A leucine on one of the target's helices offered a greasy foothold at this site, with more hydrophobic side chains and several aspartates nearby. The target was a VapC family toxin from a Deinococcus type II toxin-antitoxin system, and the binder was a nanobody. All structures and binding outcomes here were computed, not measured.

Target sequence: MTTLAYLDTNALVKLYLPEAGGEEVVKLLDVVDGVVTSTLSYPESRSVFARALDRGLLGEEKYTEVLLAFEQDWPLAVRIEMTETIYRRAGDLMKPHPRLRTMDAVHLASALEAHRKYKLRFLTFDKVLREAAVALLGKKTVE

Starting nanobody: QVQLVESGGGLVQPGRSLRLSCAASGYEFVFGRMAWYRQAPGKQRELVASILFGKHIKYADSVKGRFTISRDNGKNTVYLQMNSLKPEDTAVYYCNVGRDSYWGQGTQVTVSS

This is the structural model for those sequences.
Amino acid sequence: MTTLAYLDTNALVKLYLPEAGGEEVVKLLDVVDGVVTSTLSYPESRSVFARALDRGLLGEEKYTEVLLAFEQDWPLAVRIEMTETIYRRAGDLMKPHPRLRTMDAVHLASALEAHRKYKLRFLTFDKVLREAAVALLGKKTVE
Amino acid sequence: QVQLVESGGGLVQPGRSLRLSCAASGYEFVFGRMAWYRQAPGKQRELVASILFGKHIKYADSVKGRFTISRDNGKNTVYLQMNSLKPEDTAVYYCNVGRDSYWGQGTQVTVSS
Repeated sequence: MTTLAYLDTNALVKLYLPEAGGEEVVKLLDVVDGVVTSTLSYPESRSVFARALDRGLLGEEKYTEVLLAFEQDWPLAVRIEMTETIYRRAGDLMKPHPRLRTMDAVHLASALEAHRKYKLRFLTFDKVLREAAVALLGKKTVE
Repeated sequence: QVQLVESGGGLVQPGRSLRLSCAASGYEFVFGRMAWYRQAPGKQRELVASILFGKHIKYADSVKGRFTISRDNGKNTVYLQMNSLKPEDTAVYYCNVGRDSYWGQGTQVTVSS
């Protein structure tokens, strides 16, 4: 059965930026069939890269390299669309998990949808999102 | 429903080169991991090279520096350029996408005088 790593935006961008935790993401990718994420991750990642350039973490040449690598990788991921089902599910998560941020709820709703079809390994570096993911996907599904 | 078709194998003399290709079809997404494995007679199947997201590449020690894995996402195709071939490289070479999920039929590579 196909096993996918669900990466939220923060985990996904660690493949491209000099941030702590990138080696953990790479290790996970070595043991799964591929990656699944939300289509929200595209504009979120682009925002992260643009801010990294603006703040001087990246120079222009490195920014261009990062963007090209990201664009080459993006079609390789399974991408969960932000459909009405997804954003309504994200909304339904807010009352039982009031500390979730909007984007985290969309990621969790997207992971729940992906889990209907794929065996998942969910990776986030956000403690609040991780706790909600354990509650909804089960401890064995969450890194 | 996913199908993988390898090509480019053959009989060559030591020191020569071959380029293997693997075209994927019948899938609902492009896999994030593509790999080449090989199996010699009487041996276990072993990883030759893998490529993740175009950035993370691994090689078996025995082929490092001689073999190069690459992919063309537009054609959903993975390649193995095999230079400086040795008799020890003789095997059936298998394309793999996903970890253990989908395998090609294999293509024979024979390196002999």

Residues are numbered sequentially along each chain, not by an antibody scheme. At the start, the target's Leu76 lay against the binder's Val30 in CDR1, Phe53 in CDR2, and Arg71 and Asn73 in the framework. Each trial edited the binder and was compared with the working design, the best up to that point.

The first trial made Arg33Tyr+Asp100Ser. Arg33, in CDR1, had grazed the target's Val32 and Asp33, and Asp100, in CDR3, had grazed that same aspartate. The predicted call was worse. Tyr33 stayed just as peripheral, and Ser100 held no lasting contact. Removing a positive charge beside an acidic loop may have hurt, though the contacts gave no clear explanation.

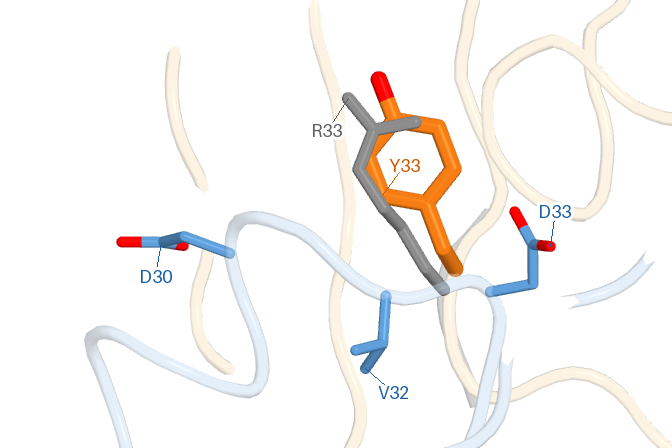
Arg33Tyr near the target's Asp30, Val32 and Asp33, with the old side chain gray, the new one orange and target residues blue. Dashes in these pictures mark polar contacts in a single prediction; the description keeps to bonds found in a majority of the models.

Glu28Phe+Gly32Lys changed CDR1, where Glu28 had no stable partner and Gly32 brushed the target's Asp33, Gly34 and Leu76. The result was a worse predicted binder. No reliable pose emerged. A long lysine may not have fitted where glycine had been, but the edits were not tested separately.

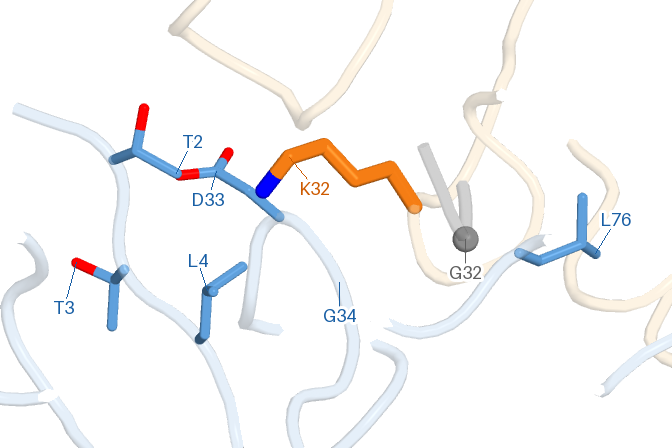
Gly32Lys laid onto the earlier design's pose, near the target's Asp33, Gly34 and Leu76.

Glu28Trp+Phe31Asn replaced the same glutamate and a CDR1 phenylalanine that lightly touched the target's Asp33 and Leu76. With these edits, recognition of the target was expected to deteriorate. Trp28 only skimmed the target's Tyr118. Asn31 settled against Leu76, but the binder's Val30 and Asn73 lost their packing there, which probably outweighed the gain.

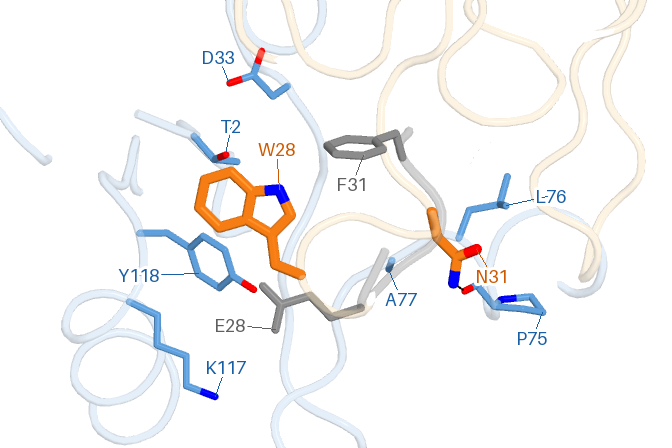
Phe31Asn and Glu28Trp with the target's Asp33, Leu76 and Tyr118.

Lys55Ser+His56Tyr came next, in CDR2. Lys55 had hydrogen-bonded to the backbone of the target's Leu15 and rested on Tyr16, while His56 had barely reached the target's Val26 and Asp30. The computed call was about the same. Ser55 contributed little, but Tyr56 took over the bond to Leu15 and packed against Leu15 and Val26. One residue seemed to compensate for the other, and the pair was not kept.

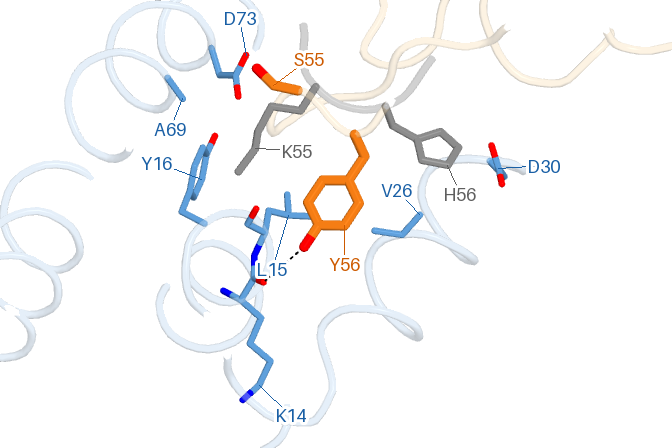
His56Tyr and Lys55Ser with the target's Leu15, Tyr16, Val26 and Asp30.

Glu28Tyr+Arg99Gly paired the uninvolved glutamate with a CDR3 arginine that lay on the target's Val31 and made a backbone hydrogen bond with Asp33. This gave a far worse predicted binder. It could not be placed on the target with confidence. Glycine has no side chain to cover a valine or complement nearby acids, a plausible cause, although Tyr28 may have contributed.

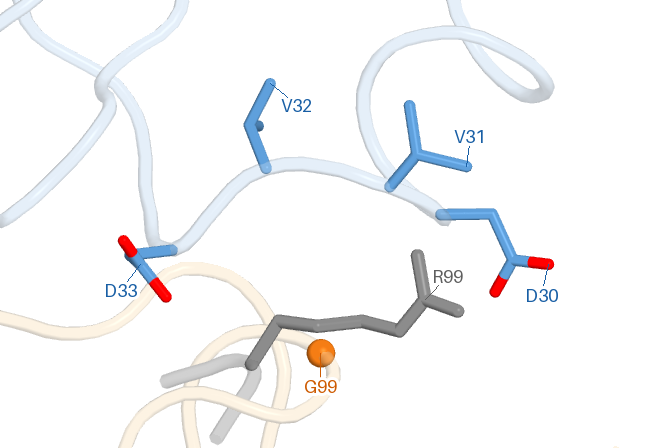
Arg99Gly beside the target's Asp30, Val31, Val32 and Asp33.

In Glu28Tyr+Phe53Asp, the second edit replaced a CDR2 ring nestled against the target's Val35, Asp73 and Leu76. Modelled recognition deteriorated sharply. Again there was no trustworthy pose. Aspartate would have put a negative charge among hydrophobic side chains and next to another acid, though the shared Tyr28 edit left the blame uncertain.

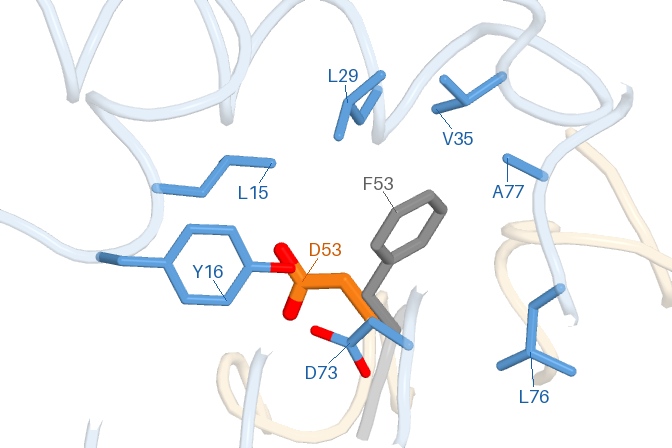
Phe53Asp among the target's Val35, Asp73 and Leu76.

Gly54Ala added a methyl group in CDR2, where the glycine had only brushed the target's Asp73. The predicted call was better. Ala54 made a backbone hydrogen bond with Asp73, while the binder's Leu52 gained packing on the target's Gly34, and His56 on the target's Asp30. Alanine allows fewer backbone conformations than glycine, so it may have steadied the loop in a favorable shape. This variant became the working design.

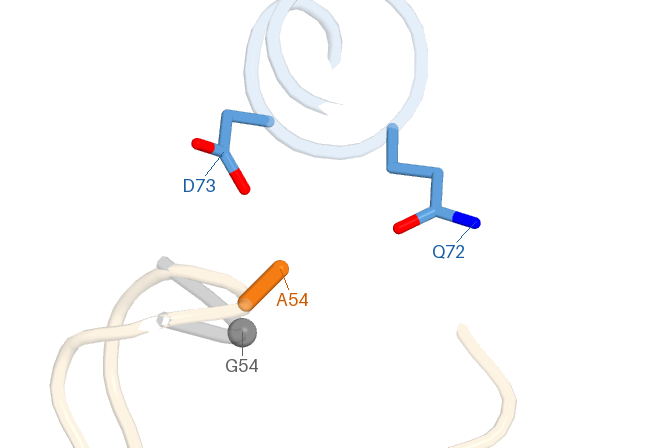
Gly54Ala next to the target's Gln72 and Asp73.

Arg33Tyr+Lys58Asn was tried on that new background. Arg33 now shared a backbone-to-backbone hydrogen bond with the target's Asp33, and Lys58, in CDR2, formed a salt bridge with the target's Asp30. The prediction was a worse binder. Tyr33 kept the backbone bond and packed on Asp33, but Asn58 hardly reached Asp30, and the binder's Leu52 left the target's Gly34. Both setbacks involving Tyr33 hinted that arginine suited this acidic neighborhood better, without isolating it.

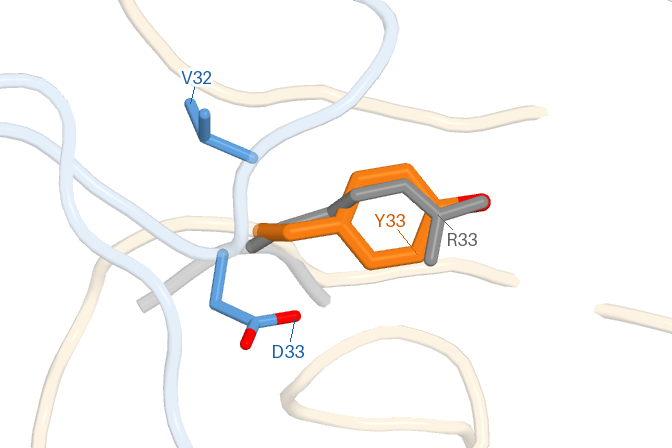
Arg33Tyr beside the target's Val32 and Asp33.

Leu52Lys altered a CDR2 leucine that sat against the target's Leu29 and Gly34. Recognition was predicted to deteriorate greatly. Lys52 formed a salt bridge with the target's Asp30 but gave up the leucine's packing. The binder's His56 also lost its hold on the target's Leu29 and Asp30, and Arg33 lost its backbone bond. An exposed ion pair, competing with water, was apparently a poor exchange for a snug hydrophobic fit.

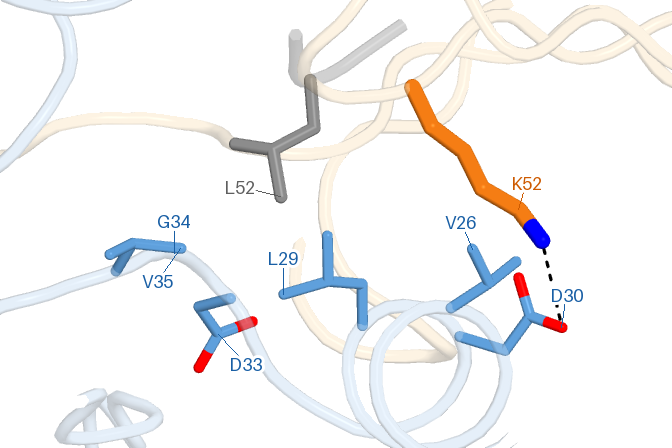
Leu52Lys with the target's Leu29, Asp30 and Gly34.

Gly98Asn put a side chain on a CDR3 position that had just grazed the target's Asp33. The computed call was no real difference. Asn98 hydrogen-bonded to the target's Thr2 and leaned on Asp33, while the binder's Arg33 and Arg99 rearranged their bonds and His56 lost its packing on the target's Asp30. Gains and losses may have cancelled, and the glycine stayed.

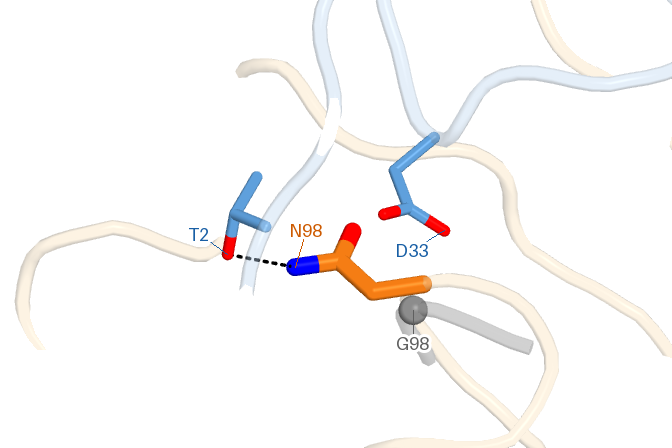
Gly98Asn with the target's Thr2 and Asp33.

Val30Gly+Gly32Thr returned to CDR1. Both old residues now touched the target's Leu76 only lightly, and Gly32 also brushed Asp33. The pair yielded a worse predicted binder. Gly30 stayed marginal, and Thr32 packed against the target's Asp33. The contacts did not explain the decline, though moving a glycine could have changed the loop's preferred shape.

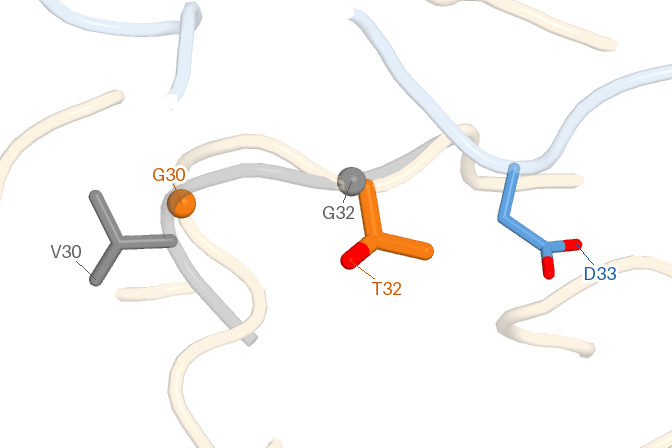
Val30Gly and Gly32Thr near the target's Asp33.

Phe31Pro+Lys58Asn replaced a CDR1 ring that by now packed on the target's Leu76 and Val78, along with the lysine paired with the target's Asp30. Recognition was expected to improve. Pro31 kept the Leu76 contact, and Asn58 held Asp30 through a hydrogen bond. Proline may have stiffened CDR1 while still offering a nonpolar surface. Neither edit was tested alone, and Asn58 had also appeared in a losing pair, so the credit stayed shared. Both joined Ala54 in the working design.

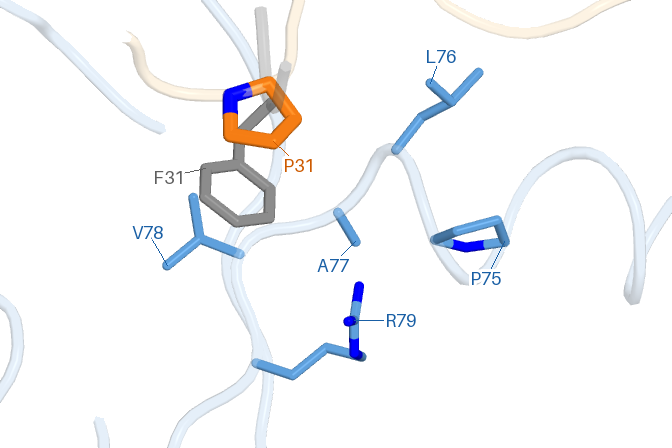
Phe31Pro with the target's Pro75, Leu76 and Val78.

Leu52Arg+Phe53Tyr changed adjacent CDR2 residues. Leu52 had rested on the target's Leu29 and Gly34, and Phe53 on its Leu15, Val35, Asp73 and Leu76. The predicted call was far worse. Tyr53 retained those partners, and Arg52 lay along the target's Val26 and Leu29 and formed a salt bridge with Asp30. However, the pose shifted, pulling the binder's Pro31 off the target's Leu76, and Arg33 off the target's Asp33. As with lysine, a long charged residue at position 52 seemed disruptive, though the tyrosine's hydroxyl could also have mattered.

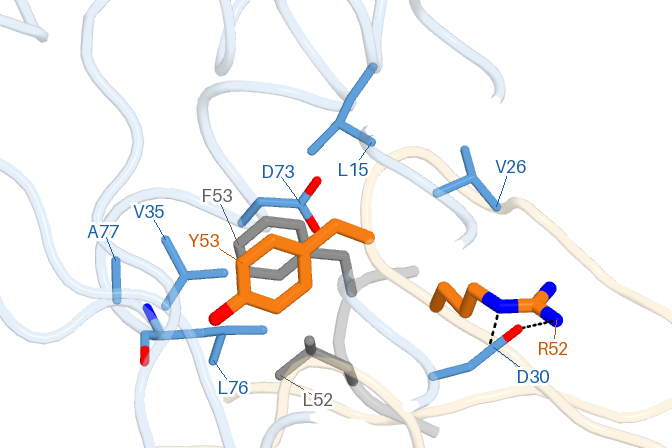
Phe53Tyr and Leu52Arg with the target's Val26, Asp30, Val35, Asp73 and Leu76.

Gly98Asn was tried again on the updated working design, whose glycine still barely met the target's Asp33. There was essentially no change in predicted binding. Asn98 again bonded to the target's Thr2, suggesting that this polar contact was worth little more than the water it displaced. The edit was not kept.

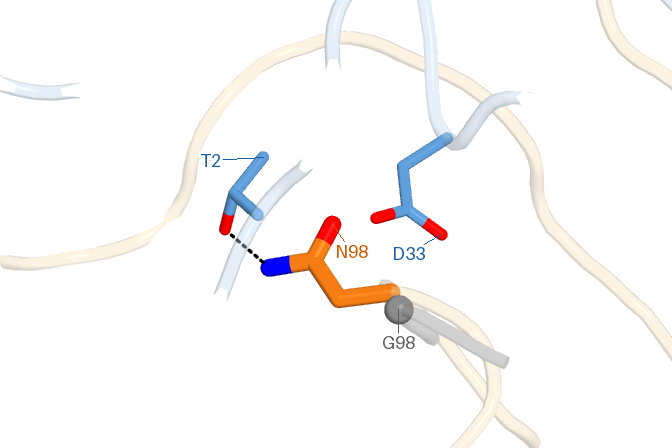
Gly98Asn in the updated design, near the target's Thr2 and Asp33.

Pro31Leu+His56Trp enlarged two contact residues: Pro31, on the target's Leu76, and His56, on the target's Val26 and Leu29. Computed recognition deteriorated severely. Leu31 found no steady partner, and Trp56 packed on the target's Leu15 and Val26 instead. The binder's Leu52 also came away from the target's Gly34. Losing proline's restraint, accommodating the bulky indole, or both could have been responsible.

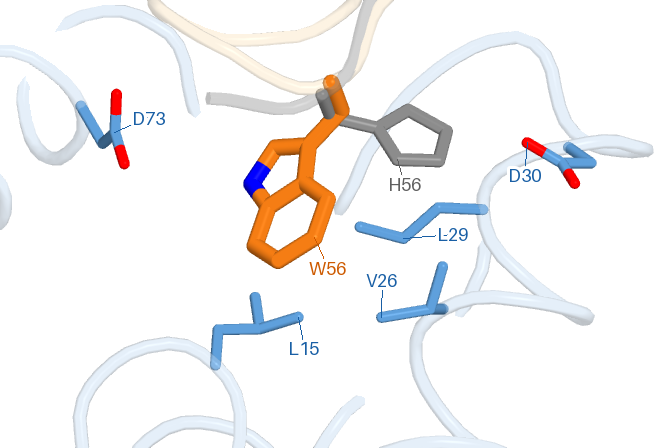
His56Trp with the target's Leu15, Val26 and Leu29.

The best design overall therefore carried Phe31Pro+Gly54Ala+Lys58Asn. It was predicted to bind far better than the starting nanobody, with moderate confidence in its modelled interface.

Final nanobody: QVQLVESGGGLVQPGRSLRLSCAASGYEFVPGRMAWYRQAPGKQRELVASILFAKHINYADSVKGRFTISRDNGKNTVYLQMNSLKPEDTAVYYCNVGRDSYWGQGTQVTVSS

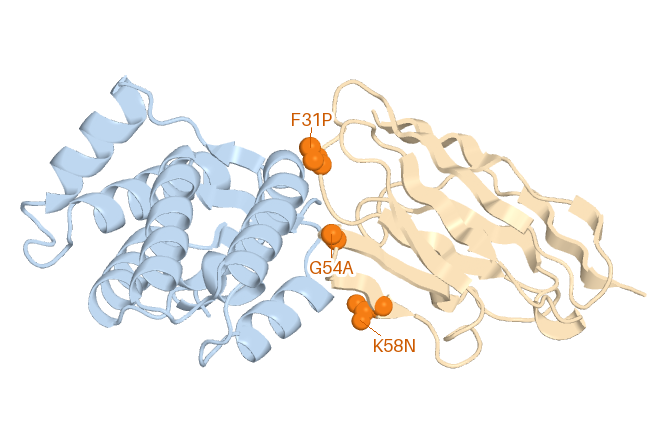
The whole final complex, with the target pale blue, the binder pale orange and side chains that differ from the start as orange spheres.

The predictions favored a hydrophobic center on CDR2, with leucine at binder position 52 against the target's Leu29 and Gly34, and phenylalanine at 53 against its Leu15, Val35, Asp73 and Leu76. They favored alanine over glycine at binder position 54, where the backbone bonded to the target's Asp73. The binder's Pro31 and Arg71 also covered Leu76, with the proline supported only jointly with Asn58, a hydrogen-bond partner for the target's Asp30. The binder's His56 covered the target's Val26 and Leu29, and tyrosine was tolerated there alongside Ser55. Arginines at binder positions 33 and 99 appeared to suit the target's stretch from Asp30 to Asp33.

The clearest thing to avoid was a long positive side chain at binder position 52, even one that gained a salt bridge. Evidence from paired edits also argued against aspartate at 53, glycine at 99, tyrosine at 33, aromatics at 28, larger residues at 32, and leucine at 31 with tryptophan at 56. Overall, the predictions favored preserving the hydrophobic fit and making compact, probably loop-steadying changes over adding contacts at the rim.